User: The target is the error-prone repair protein UmuD, from Gammaproteobacteria.

Target sequence: MDLNAHCVSHPAATFYLRAEGESMTGVGIFPGDLLVVDKSLTPRHGDVVIALLDGGFTVKTLQLKPRLRLLPANPAFAPIDPSMSLSLELFGVVTHVIGNLRQRDGHSAR

Starting minibinder: MSWAVEYKIYLDPEDADIVLDEVKAFLERDFDGEYEVYIDDDAIIRLFSTEGQTLDELFDRLAEKGITNYVVEITIKDNY

Folding the sequences together gives this model.
Amino acid sequence: MDLNAHCVSHPAATFYLRAEGESMTGVGIFPGDLLVVDKSLTPRHGDVVIALLDGGFTVKTLQLKPRLRLLPANPAFAPIDPSMSLSLELFGVVTHVIGNLRQRDGHSAR
Amino acid sequence: MSWAVEYKIYLDPEDADIVLDEVKAFLERDFDGEYEVYIDDDAIIRLFSTEGQTLDELFDRLAEKGITNYVVEITIKDNY
């Protein structure tokens, strides 16, 4: 018996995600980029995570200290205090961003 | 209908019928919200939903059937 194969309950632990939104452009995540998401990782303070809030997915920076918050990387968007939500689930940790440099827009609008 | 999330499941064509059946069973039992599901000409299952949800129990059932050769891509509207 292979204990690693026996203990694996989610063979698809890595996902690809595209977000239609601009809240994370400050960390180099632009609309239409492909995100690599790992559900096997335990989220840490400062990780970029995929969260489910009241049935809606969002991409944010996880703040654990001084208190739990979900932070945008764009000043046009407000931090989220999940204690104000009916439900919160952390779906996975974003490990990589894959952009298409020939098809990106909005980046030079500084 | 305004969908909030799309799940794409890229499949080996030989698995397509089995996986589509498992997806439909999962949706009838475990899925919240309004949804639309179909498989396209390239053996990609496309699931649209008004609410986001994990697919963990679906993946567990596929693993029980020995089906692991697939890729999941999720497209979301991130309005937060």

All structures and binding outcomes here are computed predictions, not measurements.

What do the binder mutations E51R, F59L and E73S together do to binding?

Advisor: Predicted binding becomes much weaker, with no reliable pose. In the starting binder, Glu51 grazes the target's Gly55, Phe59 rests on its Phe15, and Glu73 lies against its Tyr16 and Leu34 while forming a salt bridge with Arg18. No one mutation can be blamed, and the start remains the current lead.

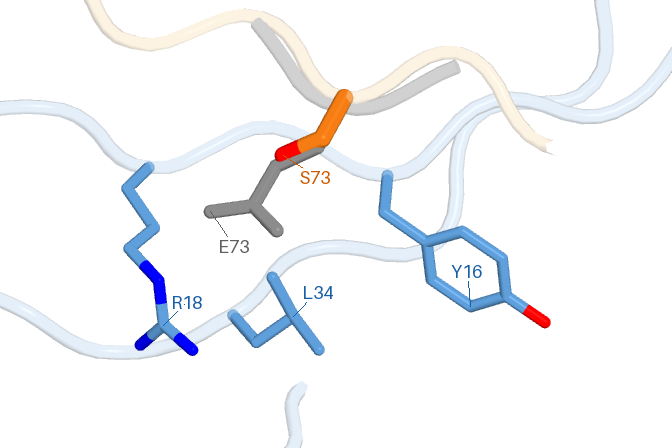
E73S on the earlier pose near target Tyr16, Arg18 and Leu34, with the old side chain gray, the new one orange and target residues blue. In every panel, a dashed line is a polar contact in that particular model; the text counts only contacts that most of the models share.

User: How would you characterise the outcome of D78S?

Advisor: Predicted binding is badly impaired, and no convincing complex forms. The binder's loop residue Asp78 hydrogen-bonds to the target's Thr58 and Val59 backbone, and pairs with its Lys60. Serine, shorter and uncharged, probably cannot maintain that network.

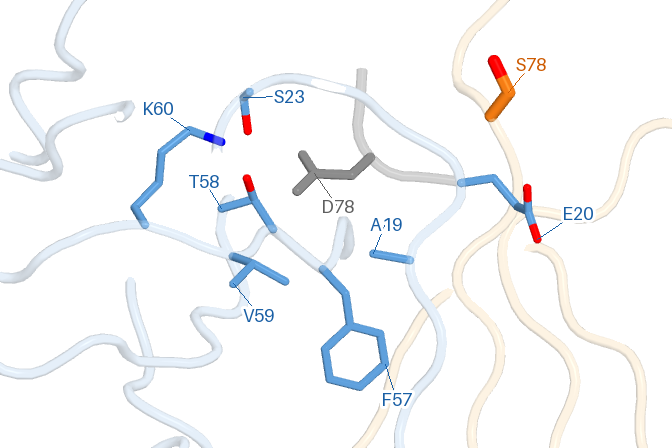
D78S on the earlier pose near target Thr58, Val59 and Lys60.

User: Would a D60E variant lose its grip?

Advisor: No, its predicted grip stays about the same. Asp60, in the binder's second helix, only brushes the target's His10, and glutamate makes no lasting contact. The current lead stays.

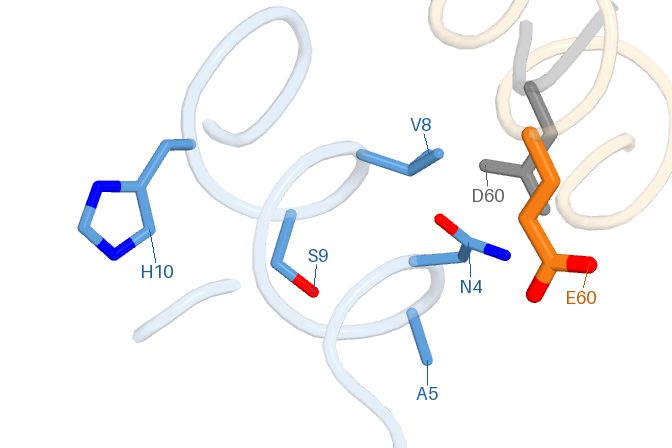
D60E near target Ser9 and His10.

User: Is Y80F worth synthesizing for tighter binding?

Advisor: No, it is predicted to bind far worse, without a dependable pose. The binder's terminal Tyr80 sits against the target's Leu53, Thr58 and Ile80 and hydrogen-bonds to the Leu53 backbone. Phenylalanine lacks the hydroxyl, which suggests that a purely nonpolar side chain suits this spot poorly.

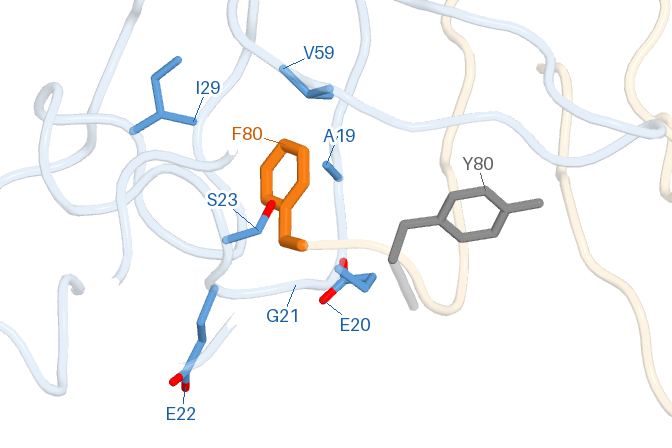
Y80F on the earlier pose near target Glu20, Ser23 and Val59.

User: What follows from combining T54K, D78Y and Y80L?

Advisor: Modelled binding becomes much weaker. The binder's Lys54 trades contact with target Phe91 for Leu52 and a salt bridge to Glu89. Its Tyr78 merely leans on target Glu20, abandoning the aspartate's network, while Leu80 finds no stable partner. Binder Ile76 also loses its backbone bonds to target Arg18 and Glu20, so the binder's tail seems to peel away.

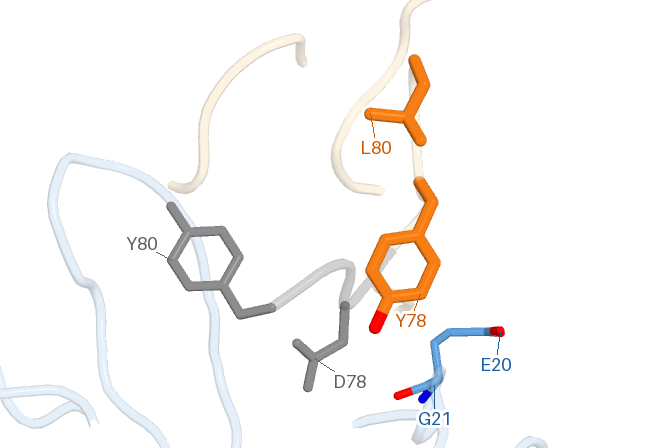
D78Y and Y80L near target Glu20 and Gly21, with the old binder laid onto the new pose.

User: How do V5L, Y70V and I74Q fare together?

Advisor: Predicted binding is severely impaired, leaving no trustworthy pose. The binder's Val5 touches target Phe57, and its Tyr70 touches target Ala12. Its Ile74, in the fourth strand, nestles against the target's Leu17 and Phe91. Polar glutamine on that greasy patch is a plausible cause, though this step does not isolate it.

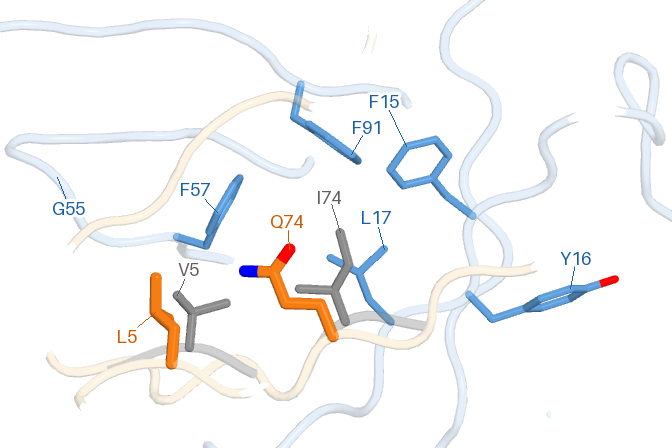
I74Q and V5L near target Leu17, Phe57 and Phe91.

User: Would I76N loosen the binder's hold?

Advisor: Yes, its predicted hold loosens. The binder's Ile76 touches the target's Leu17, Ala19 and Phe57, and makes backbone bonds to Arg18 and Glu20. Asparagine keeps only Phe57, adding a hydrogen bond to its backbone. Binder Asp78 also loses target Thr58 and Val59, so a polar group here may unsettle the neighbouring loop.

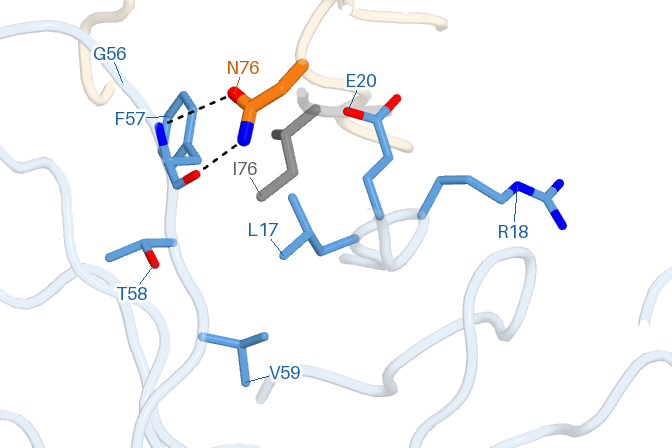
I76N near target Leu17, Arg18, Glu20 and Phe57.

User: Is I76L worth making?

Advisor: No, it is expected to bind far worse, and no pose is convincing. Leucine is as hydrophobic as isoleucine but branches farther from the backbone. That shape may fit poorly among the target's Leu17, Ala19 and Phe57.

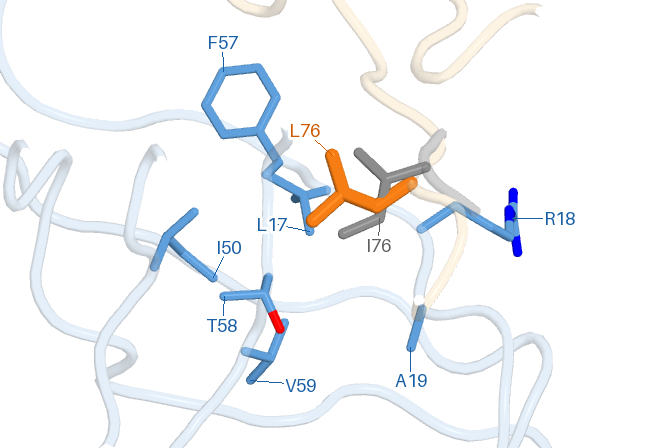
I76L near target Leu17, Ala19 and Phe57.

User: What effect does V71T have?

Advisor: Predicted binding becomes stronger, and this variant becomes the current lead. Val71, in the binder's fourth strand, touches target Tyr16; threonine keeps that contact and adds Thr14. It retains valine's strand-friendly branching, and its hydroxyl may suit the polar neighbour. The binder's Tyr7, Phe59 and Tyr70 also gain contacts with target Phe57, Lys39 and Ala13, respectively.

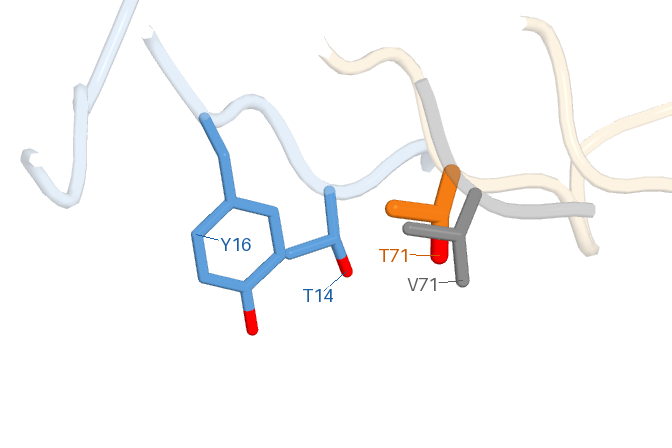
V71T beside target Thr14 and Tyr16.

User: How would you describe the outcome of T54N?

Advisor: Computed binding is greatly impaired relative to the current lead. The binder's loop residue Thr54 rests against the target's Glu89 and Phe91. Asparagine hydrogen-bonds to Glu89 but gives up that packing, and binder Phe59 leaves target Lys39. The larger amide may fit poorly here, despite its new bond.

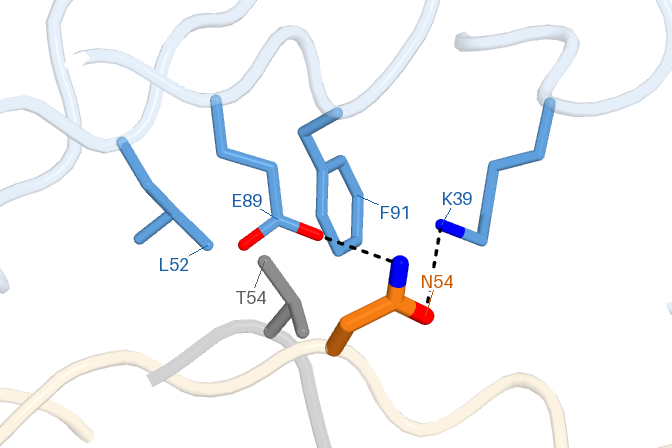
T54N near target Lys39, Glu89 and Phe91.

User: Would R29S cost the binder any grip?

Advisor: Yes, its predicted grip loosens. Neither arginine nor serine at this position in the binder's first helix makes a steady contact with the target, so the contacts do not explain the loss.

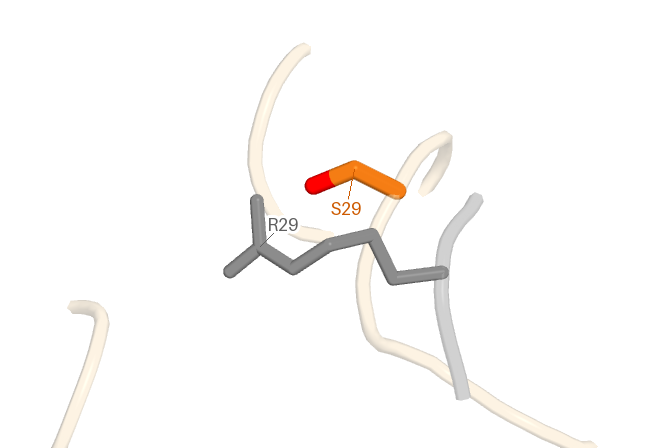
R29S, with no target residue close enough to be drawn.

User: Is a variant with E51K, G52R and D56K worth synthesizing?

Advisor: No, it is predicted to bind much worse, with no credible pose. The binder's Glu51 skims target Asp54 and Gly55, its Gly52 makes a backbone bond to Gly55, and its Asp56 pairs with target Lys39. Arginine could crowd the glycine's close approach, and Lys56 could repel Lys39, but these effects cannot be separated.

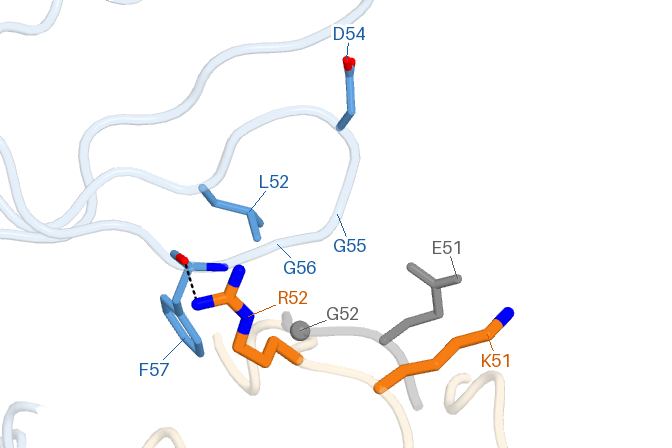
G52R and E51K near target Asp54, Gly55 and Phe57.

User: What consequence does V72G have?

Advisor: Predicted binding becomes far weaker, and the pose is uncertain. The binder's Val72 makes backbone bonds to the target's Thr14 and Tyr16 and presses against its Phe15. Glycine removes that side chain and probably makes the pairing strand too flexible.

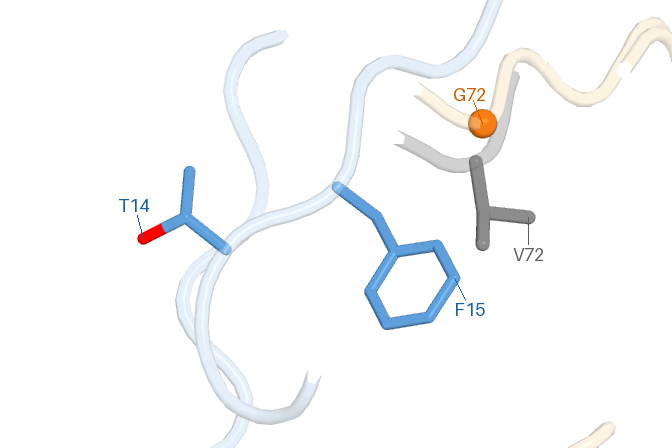
V72G beside target Thr14 and Phe15.

User: How do N69S, Y70K and D78P turn out together?

Advisor: Modelled binding is heavily impaired. The binder's Ser69 and Lys70 gain backbone bonds to target Ala12, although Tyr70's contact with target Ala13 disappears. Binder Pro78 only grazes target Glu20, forfeiting Thr58, Val59 and Lys60. This fits a need for Asp78, without isolating it.

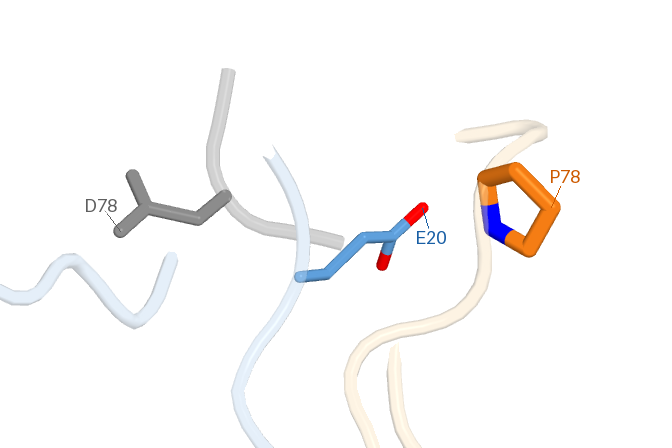
D78P near target Glu20, with the old binder laid onto the new pose.

User: Would Q53L weaken the grip?

Advisor: No, the predicted grip is about the same. Either side chain in this binder loop only brushes the target's Leu52 and Phe57, so extra hydrophobicity seems to gain little. Binder Tyr7 loses target Phe57 at no evident cost. The current lead still carries V71T alone.

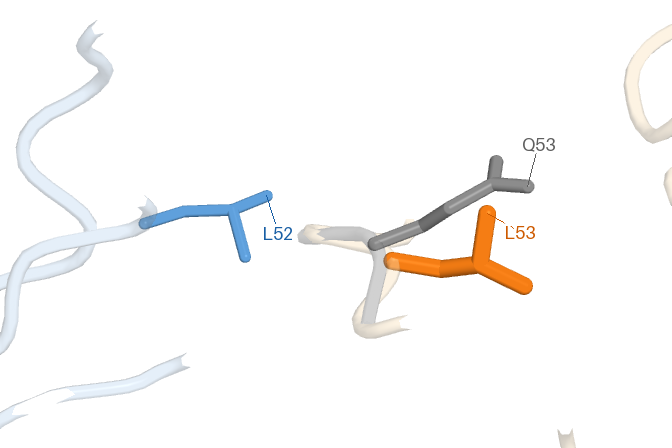
Q53L near target Leu52.

User: Is the combination of T54S, E73L and Y80R worth making?

Advisor: Probably not; predicted binding looks unchanged, so the current lead stays. The binder's Ser54 loses target Phe91. Its Leu73 gives up the salt bridge to target Arg18 but lies against Tyr16 and Leu17. Its Arg80 keeps contact with target Leu53 and Ile80 and hydrogen-bonds to the Leu53 and Gly56 backbones. Gains and losses may cancel.

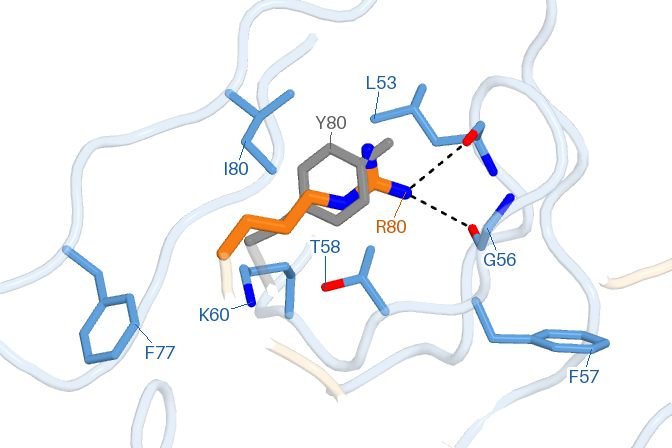
Y80R near target Leu53, Gly56, Lys60 and Ile80.

User: What do E73L, I76A and Y80N together do to binding?

Advisor: Predicted binding becomes stronger, making this the current lead. The binder's Leu73 keeps target Tyr16 but loses Leu34 and Arg18. Its Ala76 gives up target Leu17 and Ala19 while retaining Phe57 and the backbone bonds to Arg18 and Glu20. Its Asn80 keeps target Ile80 and a backbone bond to Lys60, releasing Leu53 and Thr58. Smaller side chains may let the strand settle more easily, but the contacts do not explain the gain, and no single mutation can take the credit.

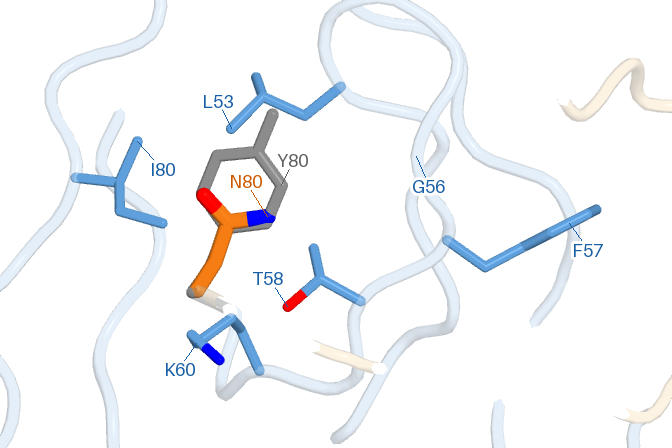
Y80N near target Leu53, Thr58, Lys60 and Ile80.

User: Which design is best overall, and what does this target want?

Advisor: The best carries V71T, E73L, I76A and Y80N. It is predicted to bind far better than the start, with a confidently modelled interface.

Final sequence: MSWAVEYKIYLDPEDADIVLDEVKAFLERDFDGEYEVYIDDDAIIRLFSTEGQTLDELFDRLAEKGITNYTVLITAKDNN

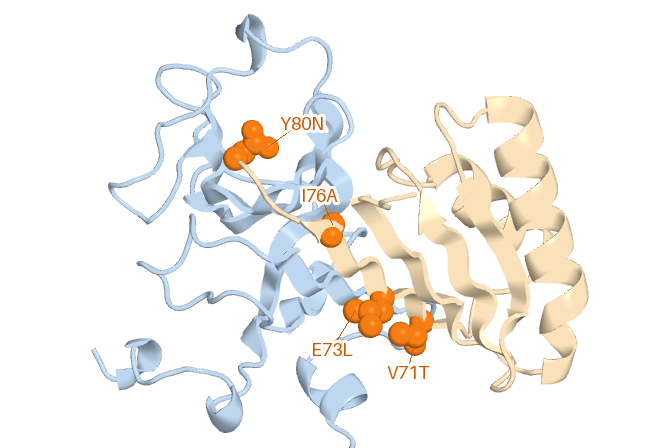
The final complex, with the target pale blue, the binder pale orange and side chains that differ from the start as orange spheres.

The predictions favor a binder strand, positions 70 to 76, paired backbone to backbone with the target from Thr14 to Glu20. Hydrophobic, beta-branched Val72 and Ile74 cover the target's Phe15, Leu17, Phe57 and Phe91. Threonine at binder position 71, beside target Thr14 and Tyr16, is the only mutation shown to help alone. Position 73 accepts leucine in combination, so its salt bridge appears dispensable. Position 76 takes isoleucine or, in combination, alanine.

Beyond the strand, the predictions favor binder Asp78 against the target's Thr58, Val59 and Lys60; every variant replacing it fares much worse. Position 80 accepts side chains capable of hydrogen bonding: tyrosine, or arginine and asparagine in combination. The best design also keeps Gly52 by target Gly55, Thr54 by Phe91, Asp56 by Lys39 and Phe59 by Phe15.

In the binder, the predictions argue against serine at 29, asparagine at 54, glycine at 72, leucine or asparagine at 76, and phenylalanine at 80. They also disfavor making 51, 52 and 56 positively charged together.